# Designing a minibinder against a Herbaspirillum Tox-REase-5 domain

The target is a Tox-REase-5 domain-containing protein from Herbaspirillum.

Target sequence: MVAGEGIEKRREEADKTKNSPLAKAEVDAAAREKCRDCPPLAGHEITKNFKEHKSWMDYQARVTGMRAGPLFLTEWKYEGREFDGFKATECLLMDAKAGYDQFFVAPNQFKYHFQREIMSDMVEKARKQHEVALPRPPVQLRWYFQEPLSFQYMAPLIAQISPTIQTIHLP

Starting minibinder: MTDEDLRSFLAFADDFLRDPDGFEEYRGQRAEDVEDLLDRAFARLKRSYPPATVRRVDRKRREVIALLREAA

Structure prediction before any mutation:
């Protein structure tokens, strides 16, 4: 009988909160509690506008699920760092990379040696993101790579930062 | 910045200026990353190389960036 009463009381309270000014207050409290469980929820969307559509934009929108259009992307800003996306249901901060294999001639071999610094910039970005992606758990940080050469190059370098950073080759 | 980096920078710039259409992917996909790389590489060269070298590299850098931006 106690379990049945608890369920019925919770259902009645939910019904009351849906139909009253108190429903807003309870929704706001739940939102604050969710932020405590997943701190990146306290971040916010940022819109990036572009003069022309690029295929890497489609990849980013697809793998992150962020709202996007032909000439804009929506990204996530949290604790002074930018992420290509955030998925609240998984407490997941994301970065998505496409169009970088063009700098390689073979695994770990750049067309022009100085171009390796483009990939070094990614390592530094991942390191700075990792510093604020706390606590772990529940916060996750994932880097998606569409193309195999950039994935093969980046995965071990990101793993040297931390094994908790997920890297995935996802075409 | 090493001498190998300078050589590869100049080789890239020369190849790009010789045949911009052969670099269409750079112009279409990640032009901004290439621009940022060229600017940072140039900043280091300015601190490390004689003025004549710096002027030559700067001229090539500006020409490449102009073509990258034309890719729109």
């Amino acid at each position: 009988m106690v379990a049945g009463e608890g369920i019925e009381k919770r259902r009645e309270e939910a019904d009351k909160t849906k139909n009253s000014p108190l429903a807003k207050a309870e929704v706001d409290a739940a939102a604050r509690e969710k932020c405590r469980d997943c701190p990146p929820l306290a971040g916010h969307e940022i819109t990036k506008n572009f003069k022309e559509h690029k295929s890497w934009m489609d990849y980013q929108a697809r793998v992150t699920g962020m709202r996007a259009g032909p000439l804009f992307l929506t990204e996530w800003k949290y604790e002074g760092r930018e992420f290509d996306g955030f998925k609240a249901t998984e407490c997941l901060l994301m970065d998505a990379k496409a169009g970088y294999d063009q700098f390689f001639v073979a695994p770990n071999q750049f067309k022009y040696h100085f171009q390796r610094e483009i990939m070094s910039d990614m390592v530094e970005k991942a390191r700075k993101q990792h510093e604020v992606a706390l606590p772990r758990p529940p916060v996750q940080l994932r880097w998606y790579f569409q193309e195999p050469l950039s994935f093969q190059y980046m995965a071990p370098l990101i793993a040297q930062i931390s094994p908790t950073i997920q890297t995935i080759h996802l075409p | 910045m090493t001498d190998e980096d300078l050589r590869s920078f100049l080789a890239f710039a020369d190849d790009f200026l010789r045949d911009p259409d052969g670099f269409e992917e750079y112009r279409g996909q990640r032009a901004e990353d290439v621009e940022d790389l060229l600017d940072r590489a140039f900043a280091r060269l300015k601190r490390s190389y004689p003025p004549a070298t710096v002027r030559r590299v700067d001229r090539k850098r500006r020409e490449v960036i102009a073509l990258l931006r034309e890719a729109a």

All structures and binding outcomes here are computational predictions rather than measurements.

## Trial 1: F12Y/R44L

With F12Y/R44L in place, the target is predicted to be engaged far less well than by the starting design. Binder Phe12 originally packs against target Tyr112 and Phe114, while binder Arg44 forms a salt bridge with target Glu117. The variant has no reliable modelled pose. Either burying a hydroxyl or removing the charge could be responsible.

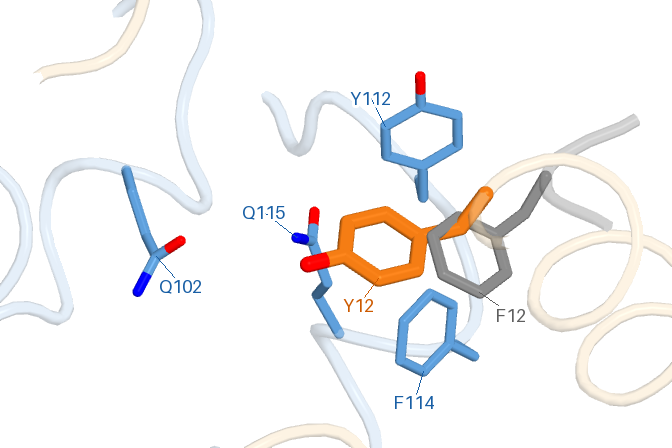
F12Y near target Tyr112 and Phe114, with the old side chain gray, the new one orange and target residues blue. These views use one predicted model apiece and draw its polar contacts as dashes; the text goes by what most predictions agree on, which may be fewer bonds.

## Trial 2: D5S/A72N

The modelled D5S/A72N variant appears a much weaker binder than the starting design. Binder position 5 trades a salt bridge with target Arg116 for a hydrogen bond to target Glu117, while position 72 still only grazes the target. The binder shifts, and its Ala11 and Asp15 leave target Tyr112. The lost charge pair is a plausible, untested cause.

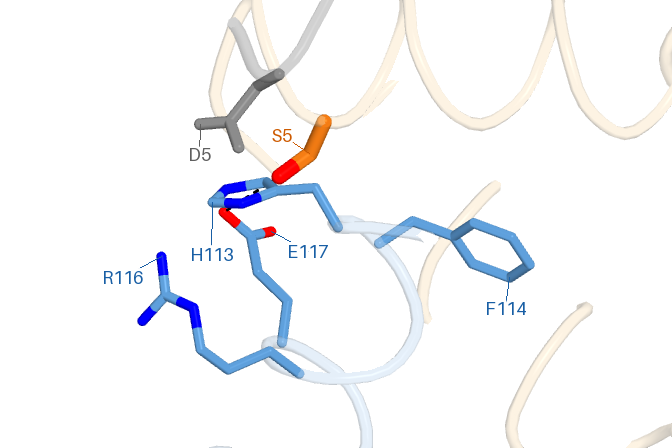
D5S near target Arg116 and Glu117.

## Trial 3: F9V

Predicted binding by the F9V variant falls far behind that of the starting design. Like the original phenylalanine, binder Val9 touches target Phe114, but more distant contacts disappear, including binder Asp33 against target Tyr100. The smaller side chain may support the interface less well.

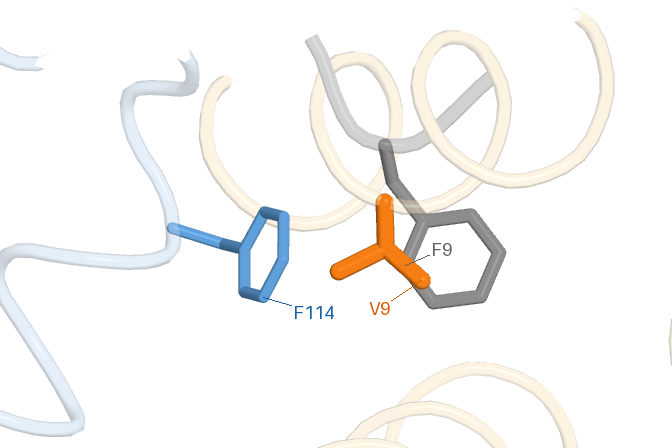
F9V beside target Phe114.

## Trial 4: Q29I/A71Y

With Q29I/A71Y, the modelled complex seems much more loosely bound. Binder Gln29 hydrogen bonds to target Ser55 and, through its backbone, Trp56. Isoleucine instead packs against target Gly99, Tyr100 and Phe103. Binder position 71, previously peripheral, gains a backbone hydrogen bond to target Lys54, but the pose shifts and contacts with target Tyr112 are lost. The substitutions' effects cannot be separated here.

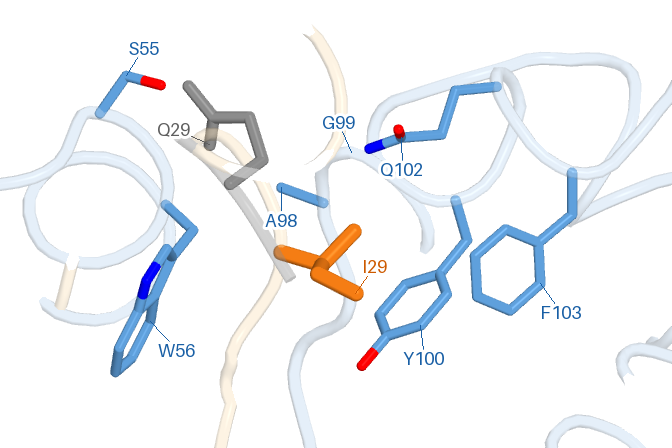
Q29I near target Ser55, Trp56, Tyr100 and Phe103.

## Trial 5: R40Y/A72K

With R40Y/A72K in place, predicted engagement is far poorer than for the starting design, and no dependable pose emerges. Binder Arg40 forms salt bridges with target Glu117 and Asp121, which neutral tyrosine cannot reproduce. Binder Ala72 hardly reaches the target, making position 40 the likelier culprit.

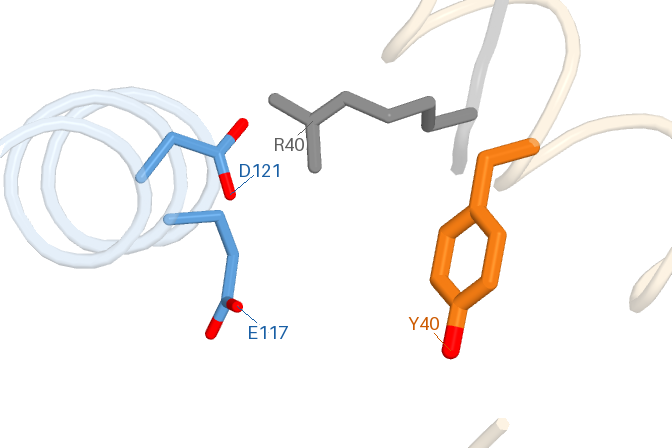
R40Y near target Glu117 and Asp121.

## Trial 6: A41L

The A41L variant is predicted to be a much weaker binder than the starting design. Binder Ala41, in helix 3, has no persistent target contact, yet leucine leaves the pose uncertain. Contacts do not explain this, although the larger side chain may not fit.

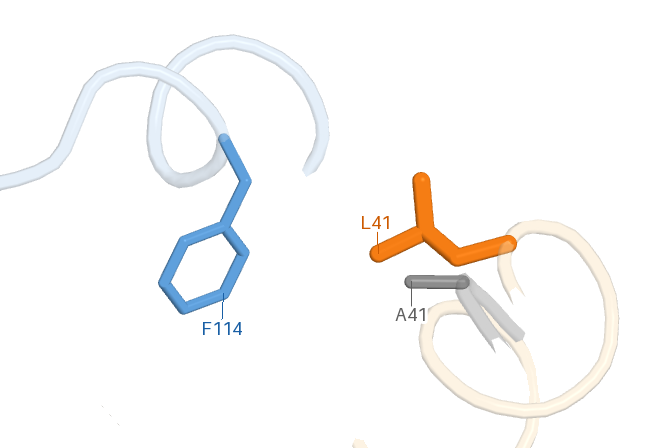
A41L near target Phe114.

## Trial 7: E35I/D39N

Predicted binding by the E35I/D39N variant surpasses that of the starting design. Neither helix 3 position contacts the target steadily, before or after. Removing two negative charges might help near the target's acidic Glu117 and Asp121, but the contacts give no direct explanation. Both substitutions are carried forward as the best design so far.

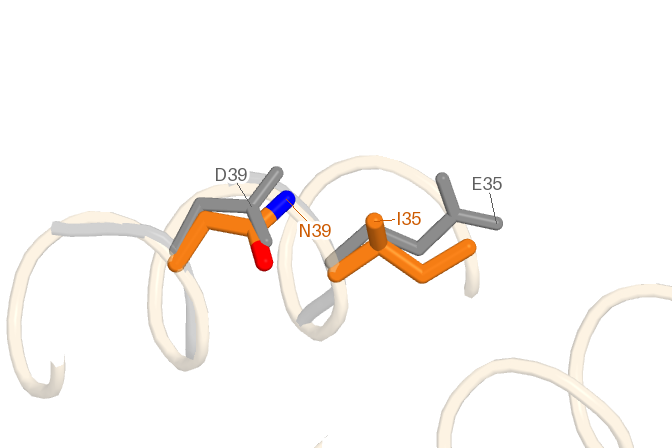
E35I/D39N, with no target residue close enough to be drawn.

## Trial 8: D5P/Y26H

With D5P/Y26H, the modelled complex seems far looser than with the best design so far. Binder Pro5 loses the salt bridge to target Arg116, and neighbouring Glu4 leaves target His113. Proline may also disturb helix 1. Binder His26 keeps tyrosine's hydrogen bonds to target Gln102 and Gln115 and its packing on Phe103, so suspicion falls mainly on position 5.

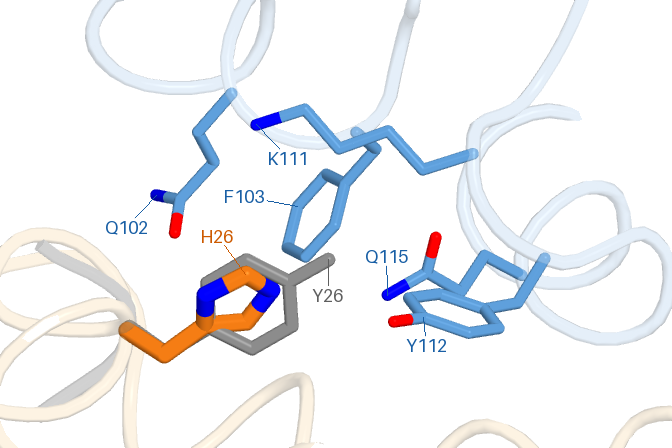
Y26H near target Gln102, Phe103 and Gln115.

## Trial 9: M1Y/R30I

With M1Y/R30I in place, the target is predicted to be engaged less well than by the best design so far. Binder position 1 goes from no steady contact to brushing target Phe114 and Glu117. Binder Arg30 packs against target Trp56, Tyr100 and Phe103, and hydrogen bonds to Tyr100 and the Ala98 backbone. Isoleucine retains some packing but neither hydrogen bond, which may explain the decline.

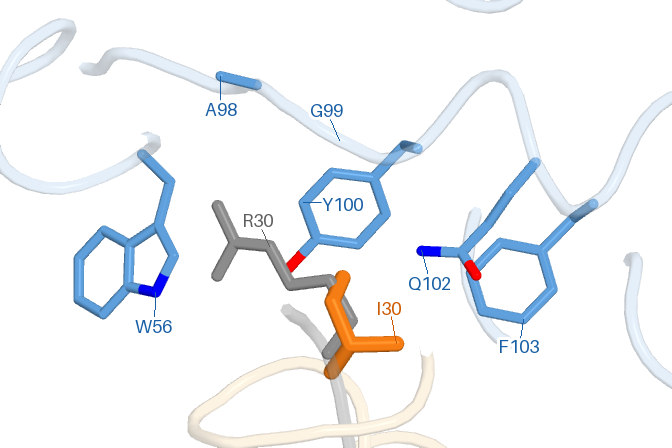
R30I near target Trp56, Ala98, Tyr100 and Phe103.

## Trial 10: Q29L

The modelled Q29L variant appears a much weaker binder than the best design so far. Binder position 29 gives up its hydrogen bond to target Ser55 and packs against Gly99, Tyr100 and Phe103, as isoleucine did. Binder Asp33 loses its packing on target Tyr100. Both hydrophobic replacements seem to draw this loop residue away from its polar partner.

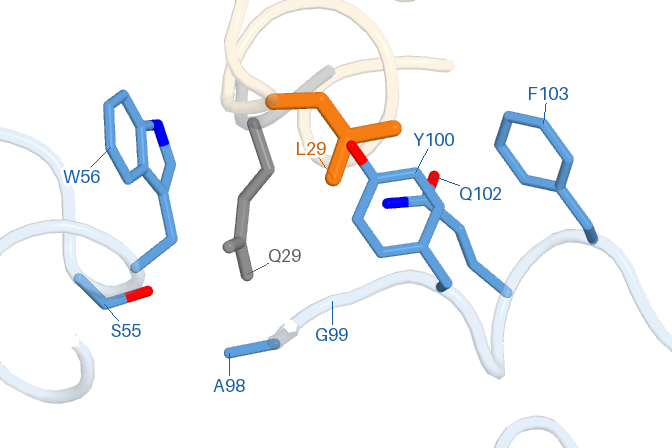
Q29L near target Ser55, Tyr100 and Phe103.

## Trial 11: F9V

Predicted binding by F9V, now combined with E35I/D39N, falls far short of the best design so far. Where binder Phe9 rests against target Phe114, valine this time yields no trustworthy pose. The helix 3 substitutions apparently cannot compensate for the missing ring.

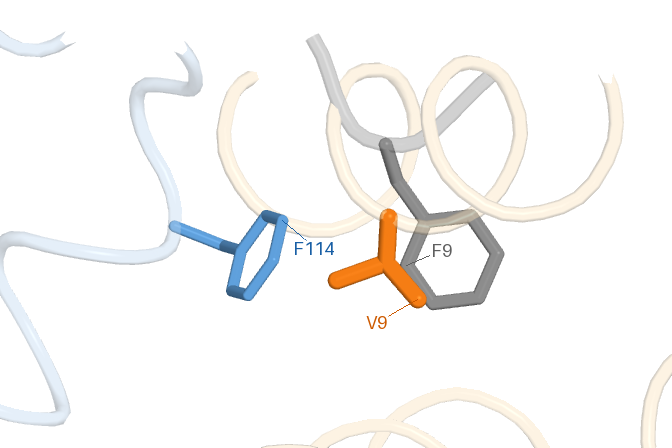
F9V and target Phe114.

## Trial 12: R40I

With R40I, the modelled complex seems much more loosely bound. In the best design so far, binder Arg40 forms a salt bridge with target Asp121. Isoleucine merely packs against that carboxylate, and binder Ala11 and Asp15 lose their packing on target Tyr112. Together with the tyrosine variant, this suggests that position 40 needs positive charge.

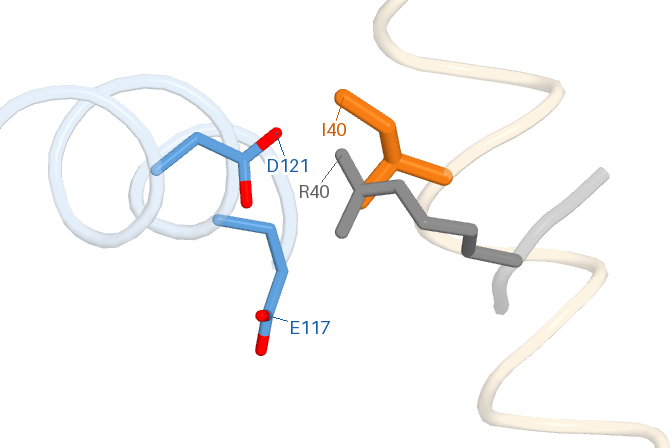
R40I near target Glu117 and Asp121.

## Trial 13: F9I

With F9I in place, predicted engagement is far poorer than for the best design so far, and the pose is unresolved. Isoleucine is larger than valine but equally lacks a flat ring to lay against target Phe114. Hydrophobicity alone seems insufficient.

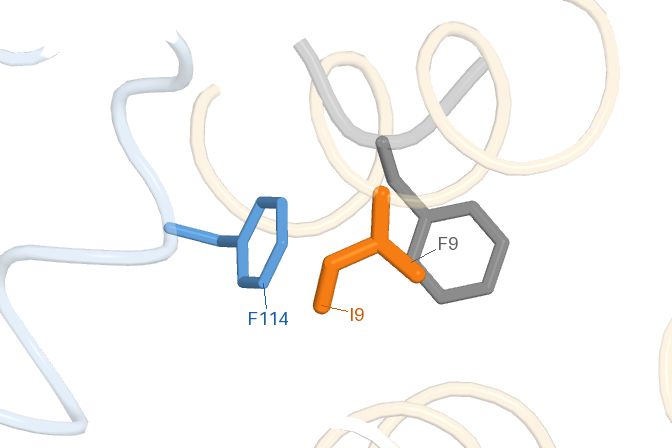
F9I beside target Phe114.

## Trial 14: M1W/S8N

The M1W/S8N variant is predicted to bind much more weakly than the best design so far, with no reliable pose. Binder Met1 has no lasting target contact, whereas Ser8 packs against target Tyr112 and His113 and hydrogen bonds to the Phe114 backbone. Asparagine may be too large there, though tryptophan could also contribute.

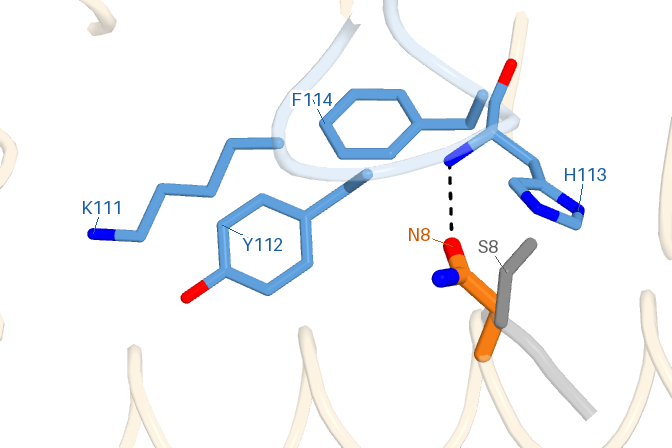
S8N near target Tyr112, His113 and Phe114.

## Trial 15: R30K

Predicted binding by the R30K variant lags far behind that of the best design so far. Binder Lys30 keeps the positive charge and the hydrogen bond to the target Ala98 backbone. It loses the hydrogen bond to target Tyr100 and the packing on Trp56 and Phe103. Arginine's flat guanidinium group, able to pack and donate several hydrogen bonds, probably matters beyond its charge.

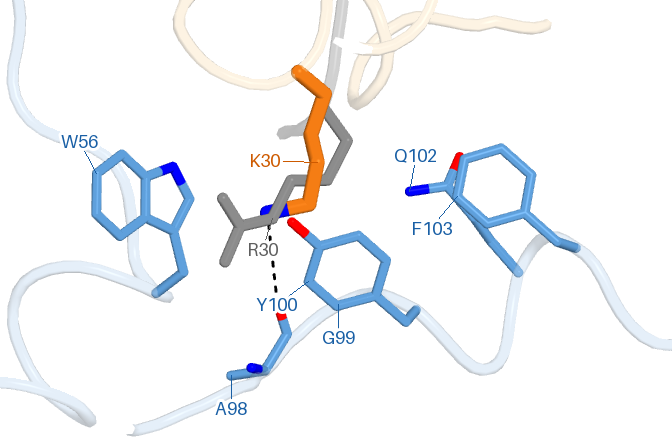
R30K near target Trp56, Ala98, Tyr100 and Phe103.

## Trial 16: F9L

With F9L, the modelled complex seems far looser than with the best design so far. Binder Leu9 still touches target Phe114, but binder Ala11, Gly28 and Gln29 lose contacts with target Tyr112, Lys54 and Ser55, respectively. Leucine lacks the beta branching of valine and isoleucine, so their shared problem is probably the absent ring.

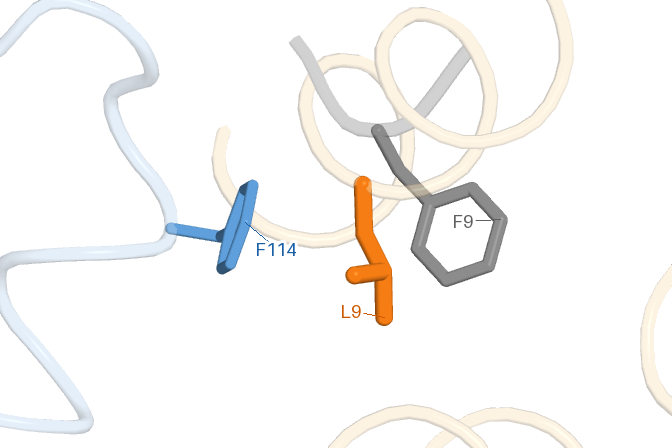
F9L beside target Phe114.

## Trial 17: Y26T

With Y26T in place, the target is predicted to be engaged better than by the best design so far. Binder Thr26, in helix 2, keeps the backbone hydrogen bond to target Gln102 and adds a side-chain one. Tyrosine's contacts with target Phe103 and Gln115 disappear, while binder Arg30 gains packing against target Gly99. Histidine also bonded to Gln102, though alongside D5P, so that bond may not be the whole explanation. Threonine's small size may let the adjoining loop settle. Y26T is kept.

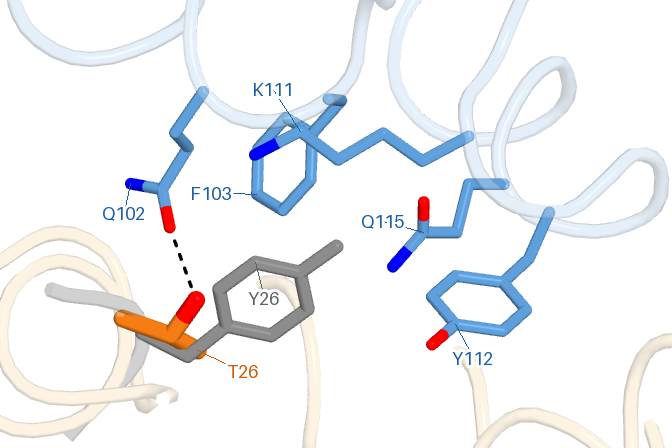
Y26T near target Gln102, Phe103 and Gln115.

## What the predictions favor

The best design overall carries Y26T/E35I/D39N and is predicted to bind better than the starting design, with a confidently modelled interface.

Final minibinder: MTDEDLRSFLAFADDFLRDPDGFEETRGQRAEDVIDLLNRAFARLKRSYPPATVRRVDRKRREVIALLREAA

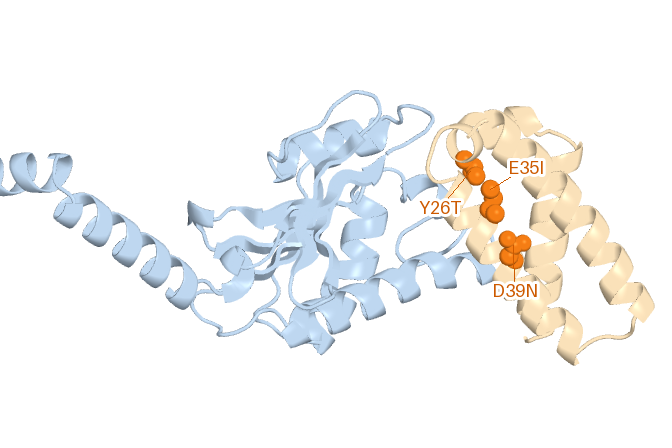
The final complex, with the target pale blue, the binder pale orange and side chains that differ from the start as orange spheres.

The predictions favor aromatic packing against the target's Tyr112 to Phe114 segment. Binder Phe9 has the strongest evidence, since valine, isoleucine and leucine all fare much worse. Binder Phe12 and the small Ser8 also meet this segment, although they were changed only in paired substitutions. Binder Leu37 and Leu38 add packing on target Phe114 but were never varied.

Around target Ser55, Tyr100 and Gln102, the predictions favor precise hydrogen bonding, supplied by threonine at binder position 26, glutamine at 29 and arginine at 30. They also favor complementary charges, most clearly binder Arg40 opposite target Asp121 and, more tentatively, Asp5 opposite target Arg116 and Arg44 opposite target Glu117. Neutral residues at binder positions 35 and 39 are favored as a pair, without direct contact.

The changes to avoid, on these predictions, are aliphatic residues at binder position 9, hydrophobic replacements at 29 or 40, lysine in place of Arg30, and added bulk at Ala41.